The target was a DUF1836 domain-containing protein from Bacillota, and the sequence used may represent just one domain of it. Its binding site was a largely helical surface, with hydrophobic side chains set among polar and charged ones and a loop along one side.

The target's sequence was: MKDTCREKIAAAVRGFHLPRYEEIPDVGLYLEQTAKYISEYLSGIQENCITISMISNYVKKNLISRPEKKQYSREQIAYLIFIAVTKNVLSLDDLTYFIGIQKQTYPAQQAYDYFCAELENMLLFVFGLKERLEEIGQDSTDEKLMLRSAVIAVSHKIYLEKCLTALRGEADGI

The starting design was a 64-residue minibinder: QRSRSRRARSFLDMFENPEDRALAINVLFRFKRVARSYGDGGFTRRAFTAVMALVAEVIRRRRR

A model of the two together, with the target as the first chain:
């Protein structure tokens, strides 16, 4: 793999950032606005991360609550970001179980902000842009360990997919 | 540690294409750094299994 390809792979995650809970709009977003908002944050690390059909299905399956007057709240958007990232390594049944545990263990804002920090740190570490994994938070609950496992899997999947995309570009000469 | 090393070698032997094998090696090297950070145990063993499964799935899907 050429050095320019390695730099493109590193660049893909160097600027990656998820909005923290307080940064998520709470004015009520319609379905299409919600999908667009999430996709703009996730487009750098995932292809086809979330669609309006997927969001509608998550409501039907009670993975997230029904929107009020067709509008999605800050809390619902936070859950959708988490789902959009982790659905690639967790089944819907696993997600339902995990969200159920989170609701019994941590407030949504605390759990969501922790997830954002864990994912950002793990991506940098897996991609070789960070030399050490920082411990985020002080507890070692079962939820924290389950979340960490999902974040590890997602981060390695993203890394592999970026490598494959880069190698395809080298073969095409583009 | 020793069990993961043997499983890694057996897993990598499944990839006849040298480029696929090199990709799998690179991903497992990255995971090894993560596992070293958290220490050996049931948690990291399960994460290792998950990473091997997704490597196989992603590479297989790419070849279509």
């Amino acid at each position: 793999m050429k050095d320019t390809c390695r730099e493109k792979i590193a660049a893909a995650v160097r600027g990656f950032h998820l909005p923290r809970y307080e940064e998520i709009p709470d004015v009520g977003l319609y379905l299409e606005q919600t999908a667009k908002y999430i996709s703009e944050y996730l487009s750098g690390i995932q292809e086809n991360c979330i669609t309006i059909s997927m969001i509608s299905n998550y409501v039907k399956k009670n993975l997230i609550s029904r929107p009020e007057k067709k509008q999605y709240s800050r809390e619902q958007i936070a859950y959708l970001i988490f789902i959009a990232v982790t659905k690639n390594v967790l089944s819907l049944d696993d997600l339902t179980y995990f969200i159920g545990i989170q609701k019994q263990t941590y407030p949504a804002q605390q759990a969501y902000d922790y997830f954002c920090a864990e994912l950002e740190n793990m991506l940098l570490f897996v991609f070789g842009l960070k030399e050490r994994l920082e411990e985020i938070g002080q507890d070692s609950t079962d939820e924290k360990l389950m979340l960490r496992s999902a974040v590890i899997a997602v981060s390695h999947k993203i890394y592999l997919e970026k490598c494959l995309t880069a190698l395809r570009g080298e073969a095409d000469g583009i | 540690q020793r069990s993961r090393s043997r499983r890694a070698r057996s897993f990598l032997d499944m990839f006849e294409n040298p480029e696929d094998r090199a990709l799998a090696i690179n991903v497992l090297f990255r995971f090894k750094r993560v596992a070293r950070s958290y220490g050996d145990g049931g948690f990291t063993r399960r994460a290792f299994t998950a990473v091997m499964a997704l490597v196989a799935e992603v590479i297989r899907r790419r070849r279509r």

Every structure and binding change here came from a computer's prediction of each variant's interface, not from measurement.

The binder met the target with its second and third helices. Each mutant was made from the best design so far, called the reference, and judged against it. At first, the reference was the starting design.

The first mutant changed binder Arg33 to Ile, and was expected to reduce affinity greatly. From the second helix, the arginine had rested against target Phe125 and hydrogen-bonded to its backbone. An isoleucine side chain cannot donate that bond, which may explain the result, although the mutant could not be placed reliably on the target.

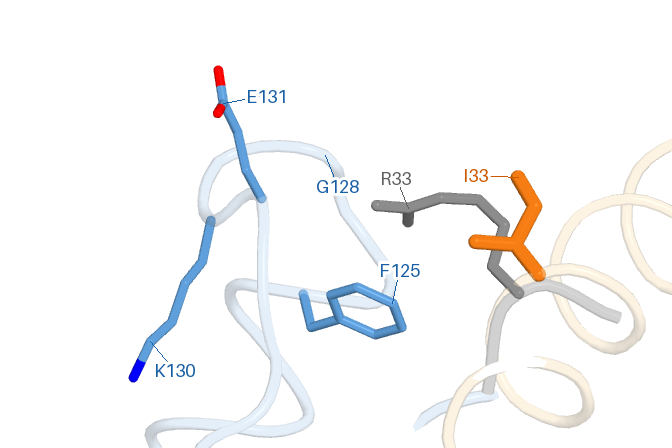
Binder Arg33 to Ile is shown near target Phe125 and Lys130, with the old side chain gray, the new one orange and target residues blue. These views use one predicted model apiece and draw its polar contacts as dashes; the text goes by what most predictions agree on, which may be fewer bonds.

Changing binder Val34 to Lys was computed to be strongly unfavorable. The valine had sat among target Met122, Phe125 and Ile152, and no dependable binding arrangement emerged with lysine. A long, charged side chain was probably hard to accommodate there, since burying a charge means stripping away its water.

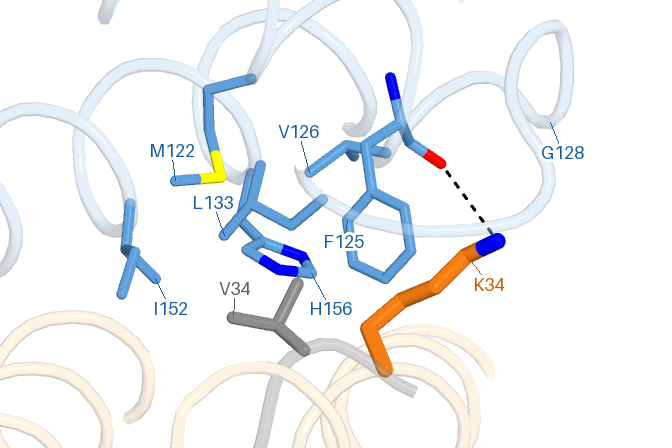
Binder Val34 to Lys appears with target Met122, Phe125 and Ile152.

Next, the binder replacements Val27 to Met, Arg30 to Asp and Phe43 to Met were together expected to reduce affinity sharply. Val27 had touched target His156, Tyr159 and Leu160, while Arg30 had hydrogen-bonded to target Tyr159 and the backbone of Val126. Phe43, on the third helix, had covered target Leu145, Arg148, Ser149 and Ile152. Aspartate lacks arginine's reach and hydrogen-bond donors, but the new complex was uncertain and no single cause could be isolated.

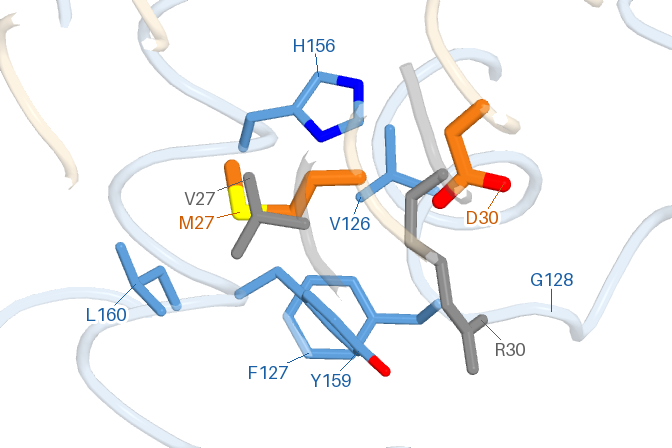
Binder Arg30 to Asp and Val27 to Met are drawn beside target Val126, His156, Tyr159 and Leu160.

A mutant combining Arg30 to Met, Arg33 to Tyr and Val34 to Thr in the binder's second helix was computed to be highly unfavorable. It removed both arginines that had bonded to the target backbone at Phe125 and Val126, and introduced a hydroxyl where valine had met hydrophobic side chains. Any of these could have mattered, and the mutant's own contacts remained unresolved.

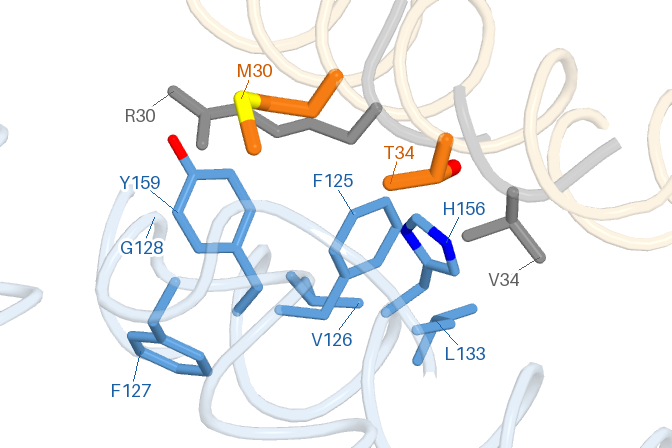
Binder Arg30 to Met and Val34 to Thr are seen with target Phe125, Val126 and Tyr159.

On its own, binder Leu23 to Phe was expected to cause a large drop in affinity. This second-helix leucine had nestled against target Leu160, Leu164 and Leu167. Phenylalanine is also hydrophobic, yet it gave no trustworthy complex, suggesting that a broad, rigid ring was a poor match for that leucine cluster.

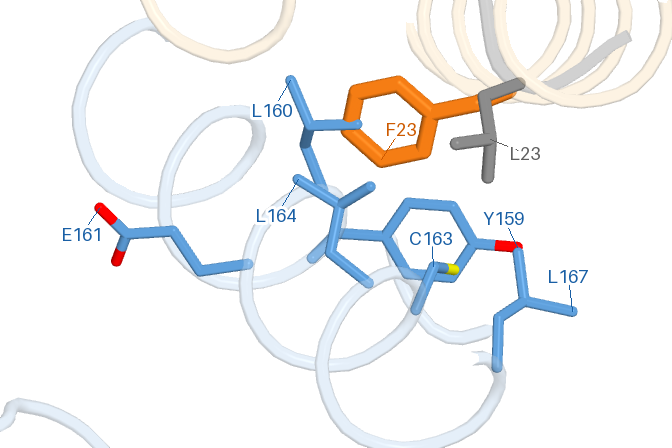
Binder Leu23 to Phe is overlaid on the earlier design's pose, near target Leu160, Leu164 and Leu167.

Changing binder Leu23 to Gln, Arg30 to His and Ser37 to Thr was computed to be very unfavorable. Glutamine brought a polar amide to the position facing the target's leucines, and histidine may have been too short to reproduce the arginine's hydrogen bonds. Threonine added a methyl group where serine had touched target Leu133. With no settled structure, their effects could not be separated.

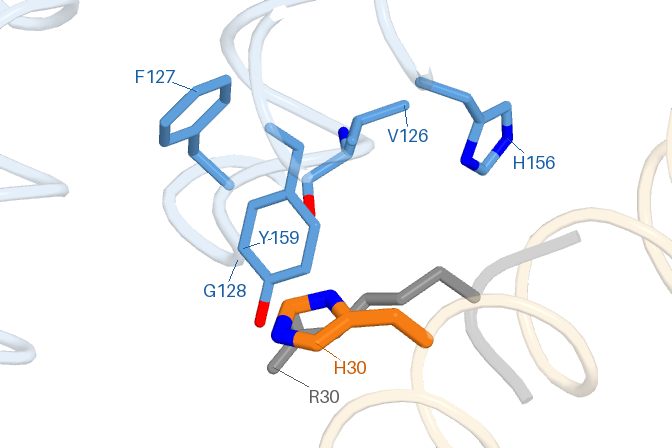
Binder Arg30 to His is shown beside target Val126 and Tyr159.

On the binder's third helix, Val51 to Leu, Leu54 to Glu and Arg62 to Gln were jointly expected to reduce affinity severely. Val51 had contacted target His156, Leu54 had lain against target Ala153 and Lys157, and Arg62 had reached target Leu164 and Arg168. Glutamate might in principle pair with the lysine, but it also replaced a hydrophobic contact with a charge. The prediction was too uncertain to show what happened.

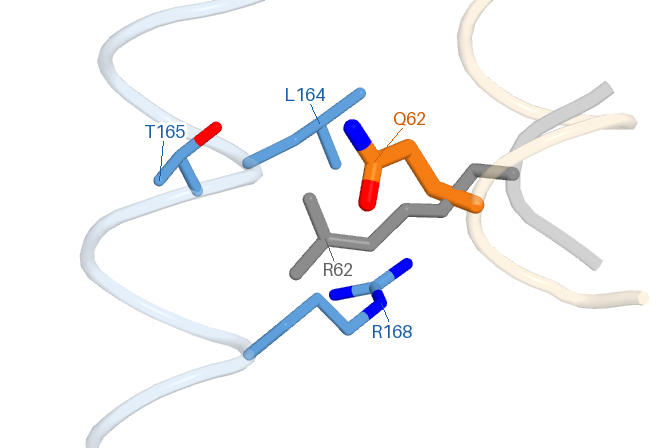
Binder Arg62 to Gln appears with target Leu164, Thr165 and Arg168.

The binder replacements Arg33 to Lys, Ala47 to Gln and Arg62 to Glu were computed to be unfavorable as a set. Gln47 hydrogen-bonded to target Ser149, whereas alanine had only grazed target Ile152. Glu62 turned a close approach of like charges into a salt bridge with target Arg168. However, Lys33 touched target Phe125 without bonding to its backbone, and binder Tyr38 lost contact with target Ile152. The attractive new polar contacts apparently did not cover the costs.

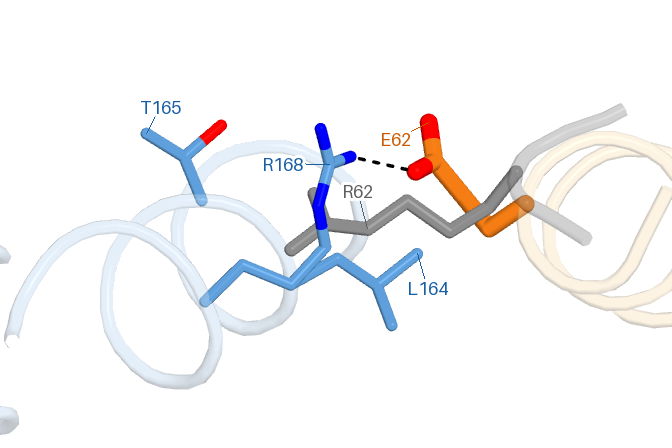
Binder Arg62 to Glu is drawn next to target Leu164 and Arg168.

A steep loss of affinity was expected when binder Val51 alone was changed to Ser. Valine had leaned on target His156, and the serine mutant found no convincing placement. Being smaller and polar, serine probably could not supply the nonpolar surface that had met the histidine ring.

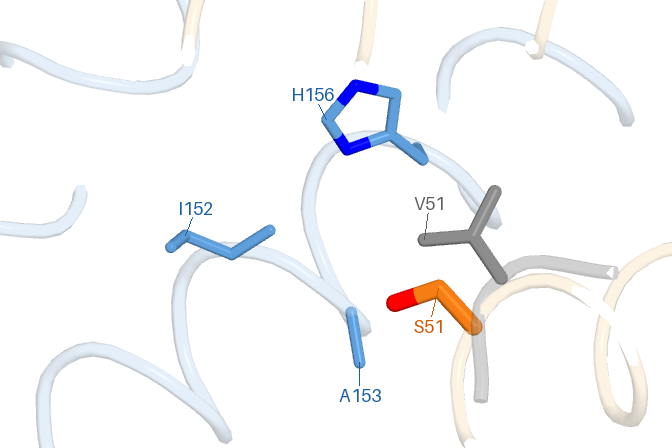
Binder Val51 to Ser is seen near target Ile152, Ala153 and His156.

Another mutant carried binder Leu23 to Phe, Arg33 to Gln and Leu54 to Arg, and was computed to be strongly unfavorable. Its contacts could not be established, but Phe23 had already fared very poorly alone. The other replacements removed the arginine that bonded to target Phe125 and put a positive charge at the position facing target Lys157, either of which could have added to the cost.

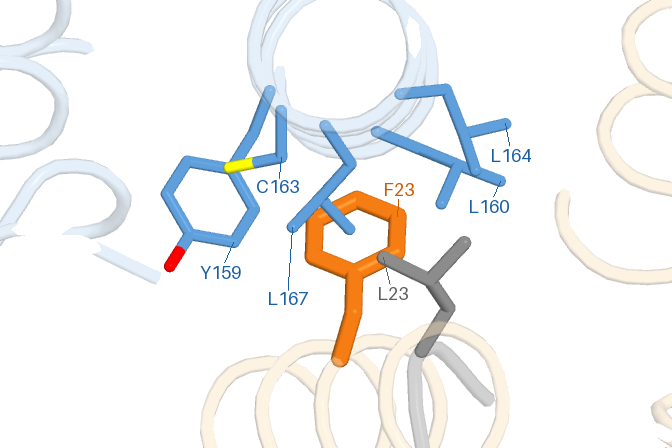
Binder Leu23 to Phe is shown with target Tyr159, Leu160, Leu164 and Leu167.

Changing binder Tyr38 to Val was expected to reduce affinity. From the second helix, tyrosine had spanned target Met122, Leu133, Arg148 and Ile152, whereas valine reached only Arg148. Elsewhere, binder Arg33 gained a hydrogen bond to the backbone of target Lys130, and binder Phe43 exchanged contact with target Arg148 for Met146. In this setting, those adjustments seemed insufficient to replace the ring's coverage.

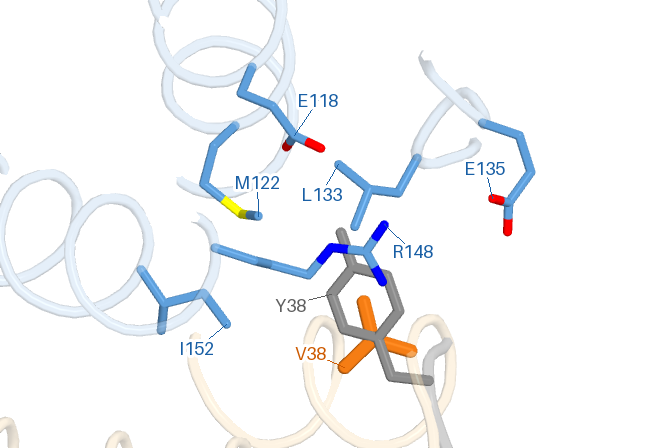
Binder Tyr38 to Val appears among target Met122, Leu133, Arg148 and Ile152.

Binder Val27 to Thr, which swapped a methyl group for a hydroxyl, was computed to be unfavorable. Threonine kept contact with target His156 but lost Tyr159 and Leu160, and binder Asn26 also stopped packing against target Tyr159. Because valine and threonine are similar in shape, the added polarity was the likely cause.

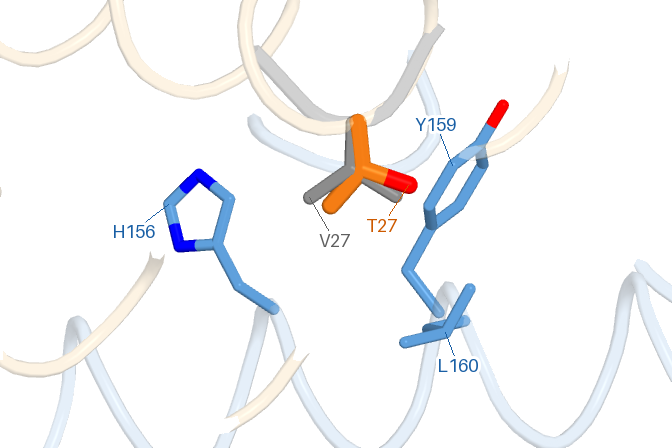
Binder Val27 to Thr is drawn with target His156, Tyr159 and Leu160.

Changing binder Val55 to Ile was expected to enhance affinity, and this mutant became the reference. Both side chains reached from the third helix to target Leu160, so no new partner explained the gain. Isoleucine's extra carbon may simply have filled the space more closely.

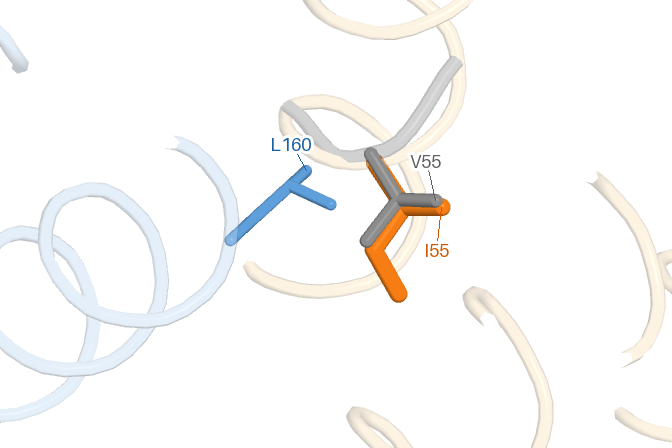
Binder Val55 to Ile is shown beside target Leu160.

From that reference, binder Asn26 to Ala, Phe31 to Trp and Ile55 to Leu were computed to be highly unfavorable. Alanine gave up the asparagine's hydrogen bond to target Tyr159. Trp31 retained packing and a backbone hydrogen bond with target His156 but lost Ile152, while Leu55 still met target Leu160.

The effects spread further. Binder Arg30 lost a bond to the backbone of target Phe127, and binder Phe43 left target Ser149, although binder Ala47 and Leu54 picked up target Ser149 and Val89, respectively. This suggested a shifted fit for which no one replacement could be blamed, and the reference kept Ile55.

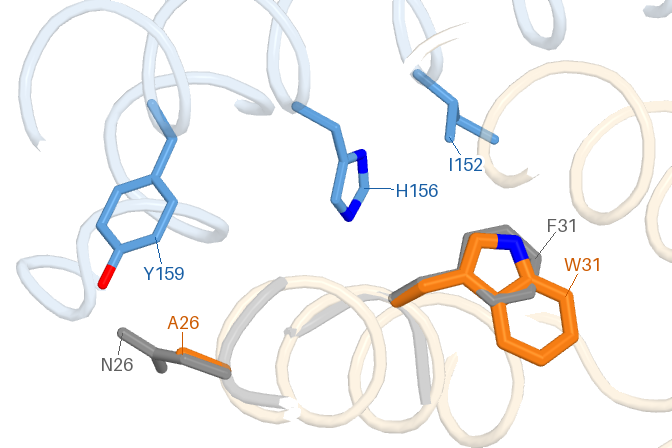
Binder Phe31 to Trp and Asn26 to Ala are seen with target Ile152, His156 and Tyr159.

Together, binder Tyr38 to Ile, Phe43 to Leu and Ala50 to Leu were computed to be favorable, and all three were carried forward. Ile38 only brushed the target, surrendering the tyrosine's packing and the hydrogen bond it made to target Arg148 in the reference. Leu43 preserved the contacts with target Leu145, Arg148, Ser149 and Ile152. On the third helix, Leu50 reached target Ser149 and Ala153, where alanine had made no lasting contact. That added packing may have outweighed the losses at position 38, but none of these replacements was tested alone.

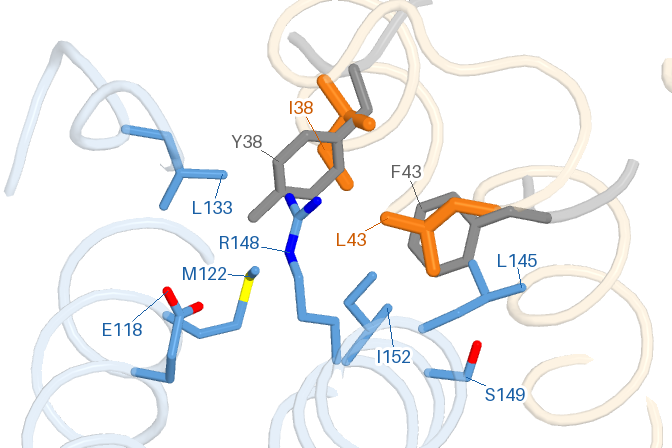
Binder Phe43 to Leu and Tyr38 to Ile appear with target Leu133, Leu145, Arg148 and Ile152.

Lower affinity was expected for the mutant with binder Leu23 to Val, Arg33 to Lys and Leu43 back to Phe. The shorter Val23 no longer reached target Leu160, Lys33 again lacked the backbone bond to target Phe125, and Phe43 missed target Leu145. Binder Ala47 and Leu50 also lost touch with target Ile152 and Ser149, respectively. The decline plausibly reflected several of these losses, and the reference stayed unchanged.

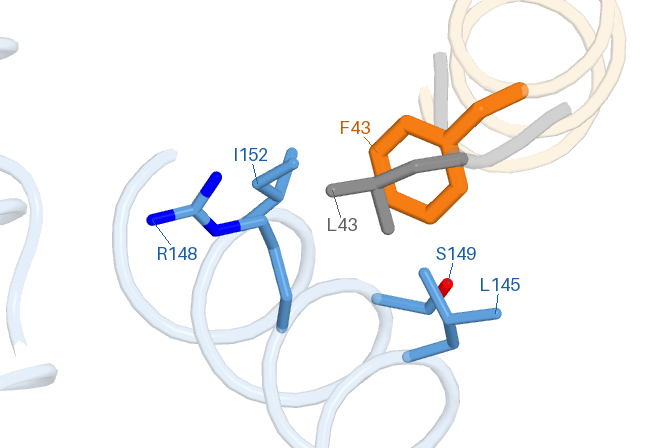
Binder Leu43 to Phe is drawn near target Leu145, Arg148, Ser149 and Ile152.

Changing binder Arg62 to Ala, near the end of the third helix, was expected to enhance affinity, and the replacement was kept. Alanine maintained contact with target Leu164, and its backbone accepted a hydrogen bond from target Arg168. Removing a positive charge may have let that arginine approach, although the close like-charge contact seen at the start was no longer evident in the reference.

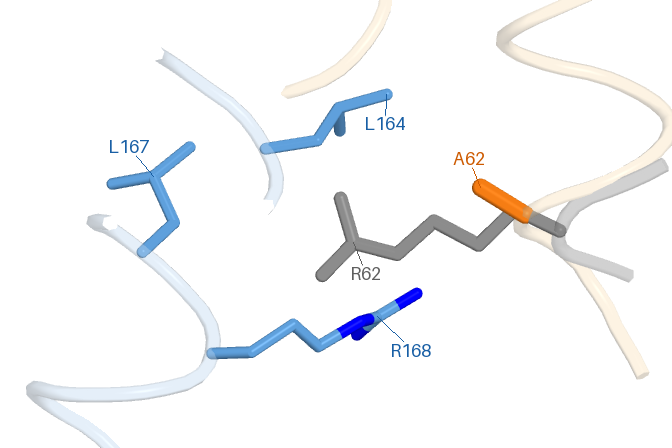
Binder Arg62 to Ala is shown with target Leu164, Leu167 and Arg168.

That mutant was the best design overall, carrying Tyr38 to Ile, Phe43 to Leu, Ala50 to Leu, Val55 to Ile and Arg62 to Ala. Its interface was predicted with confidence, and its expected affinity was far greater than that of the starting design.

Its sequence was: QRSRSRRARSFLDMFENPEDRALAINVLFRFKRVARSIGDGGLTRRAFTLVMALIAEVIRRARR

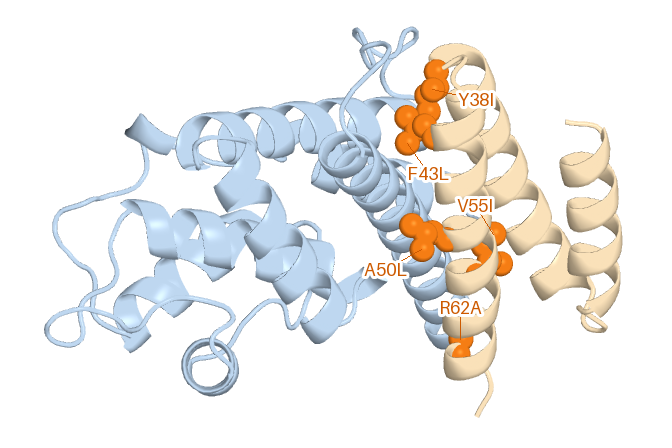
The whole final complex shows the target in pale blue and the binder in pale orange, with side chains that differ from the start as orange spheres.

So what did this target want from a binder? Along the binder's second helix, the predictions favored closely sized hydrophobic side chains: Leu23 against target Leu160 and Leu164, Val27 and Phe31 around target His156, and Val34 among target Met122, Phe125 and Ile152. Beside them, binder Asn26 and Arg30 hydrogen-bonded to target Tyr159, while binder Arg30 and Arg33 bonded to the target backbone. Binder positions 26, 30 and 31 were changed only in combination, so their individual importance was less certain.

Along the third helix, the predictions favored an aliphatic face of Leu43, Leu50, Val51, Leu54 and Ile55, alongside the untested Val58, covering the target from Arg148 to Leu160. They preferred a small alanine to arginine at binder position 62, beside target Arg168. They argued against polar or charged replacements at binder positions 27, 34 and 51, a phenylalanine ring at 23, and giving up arginine at 33. Shrinking binder Tyr38 was favored only as part of a combination that added packing elsewhere.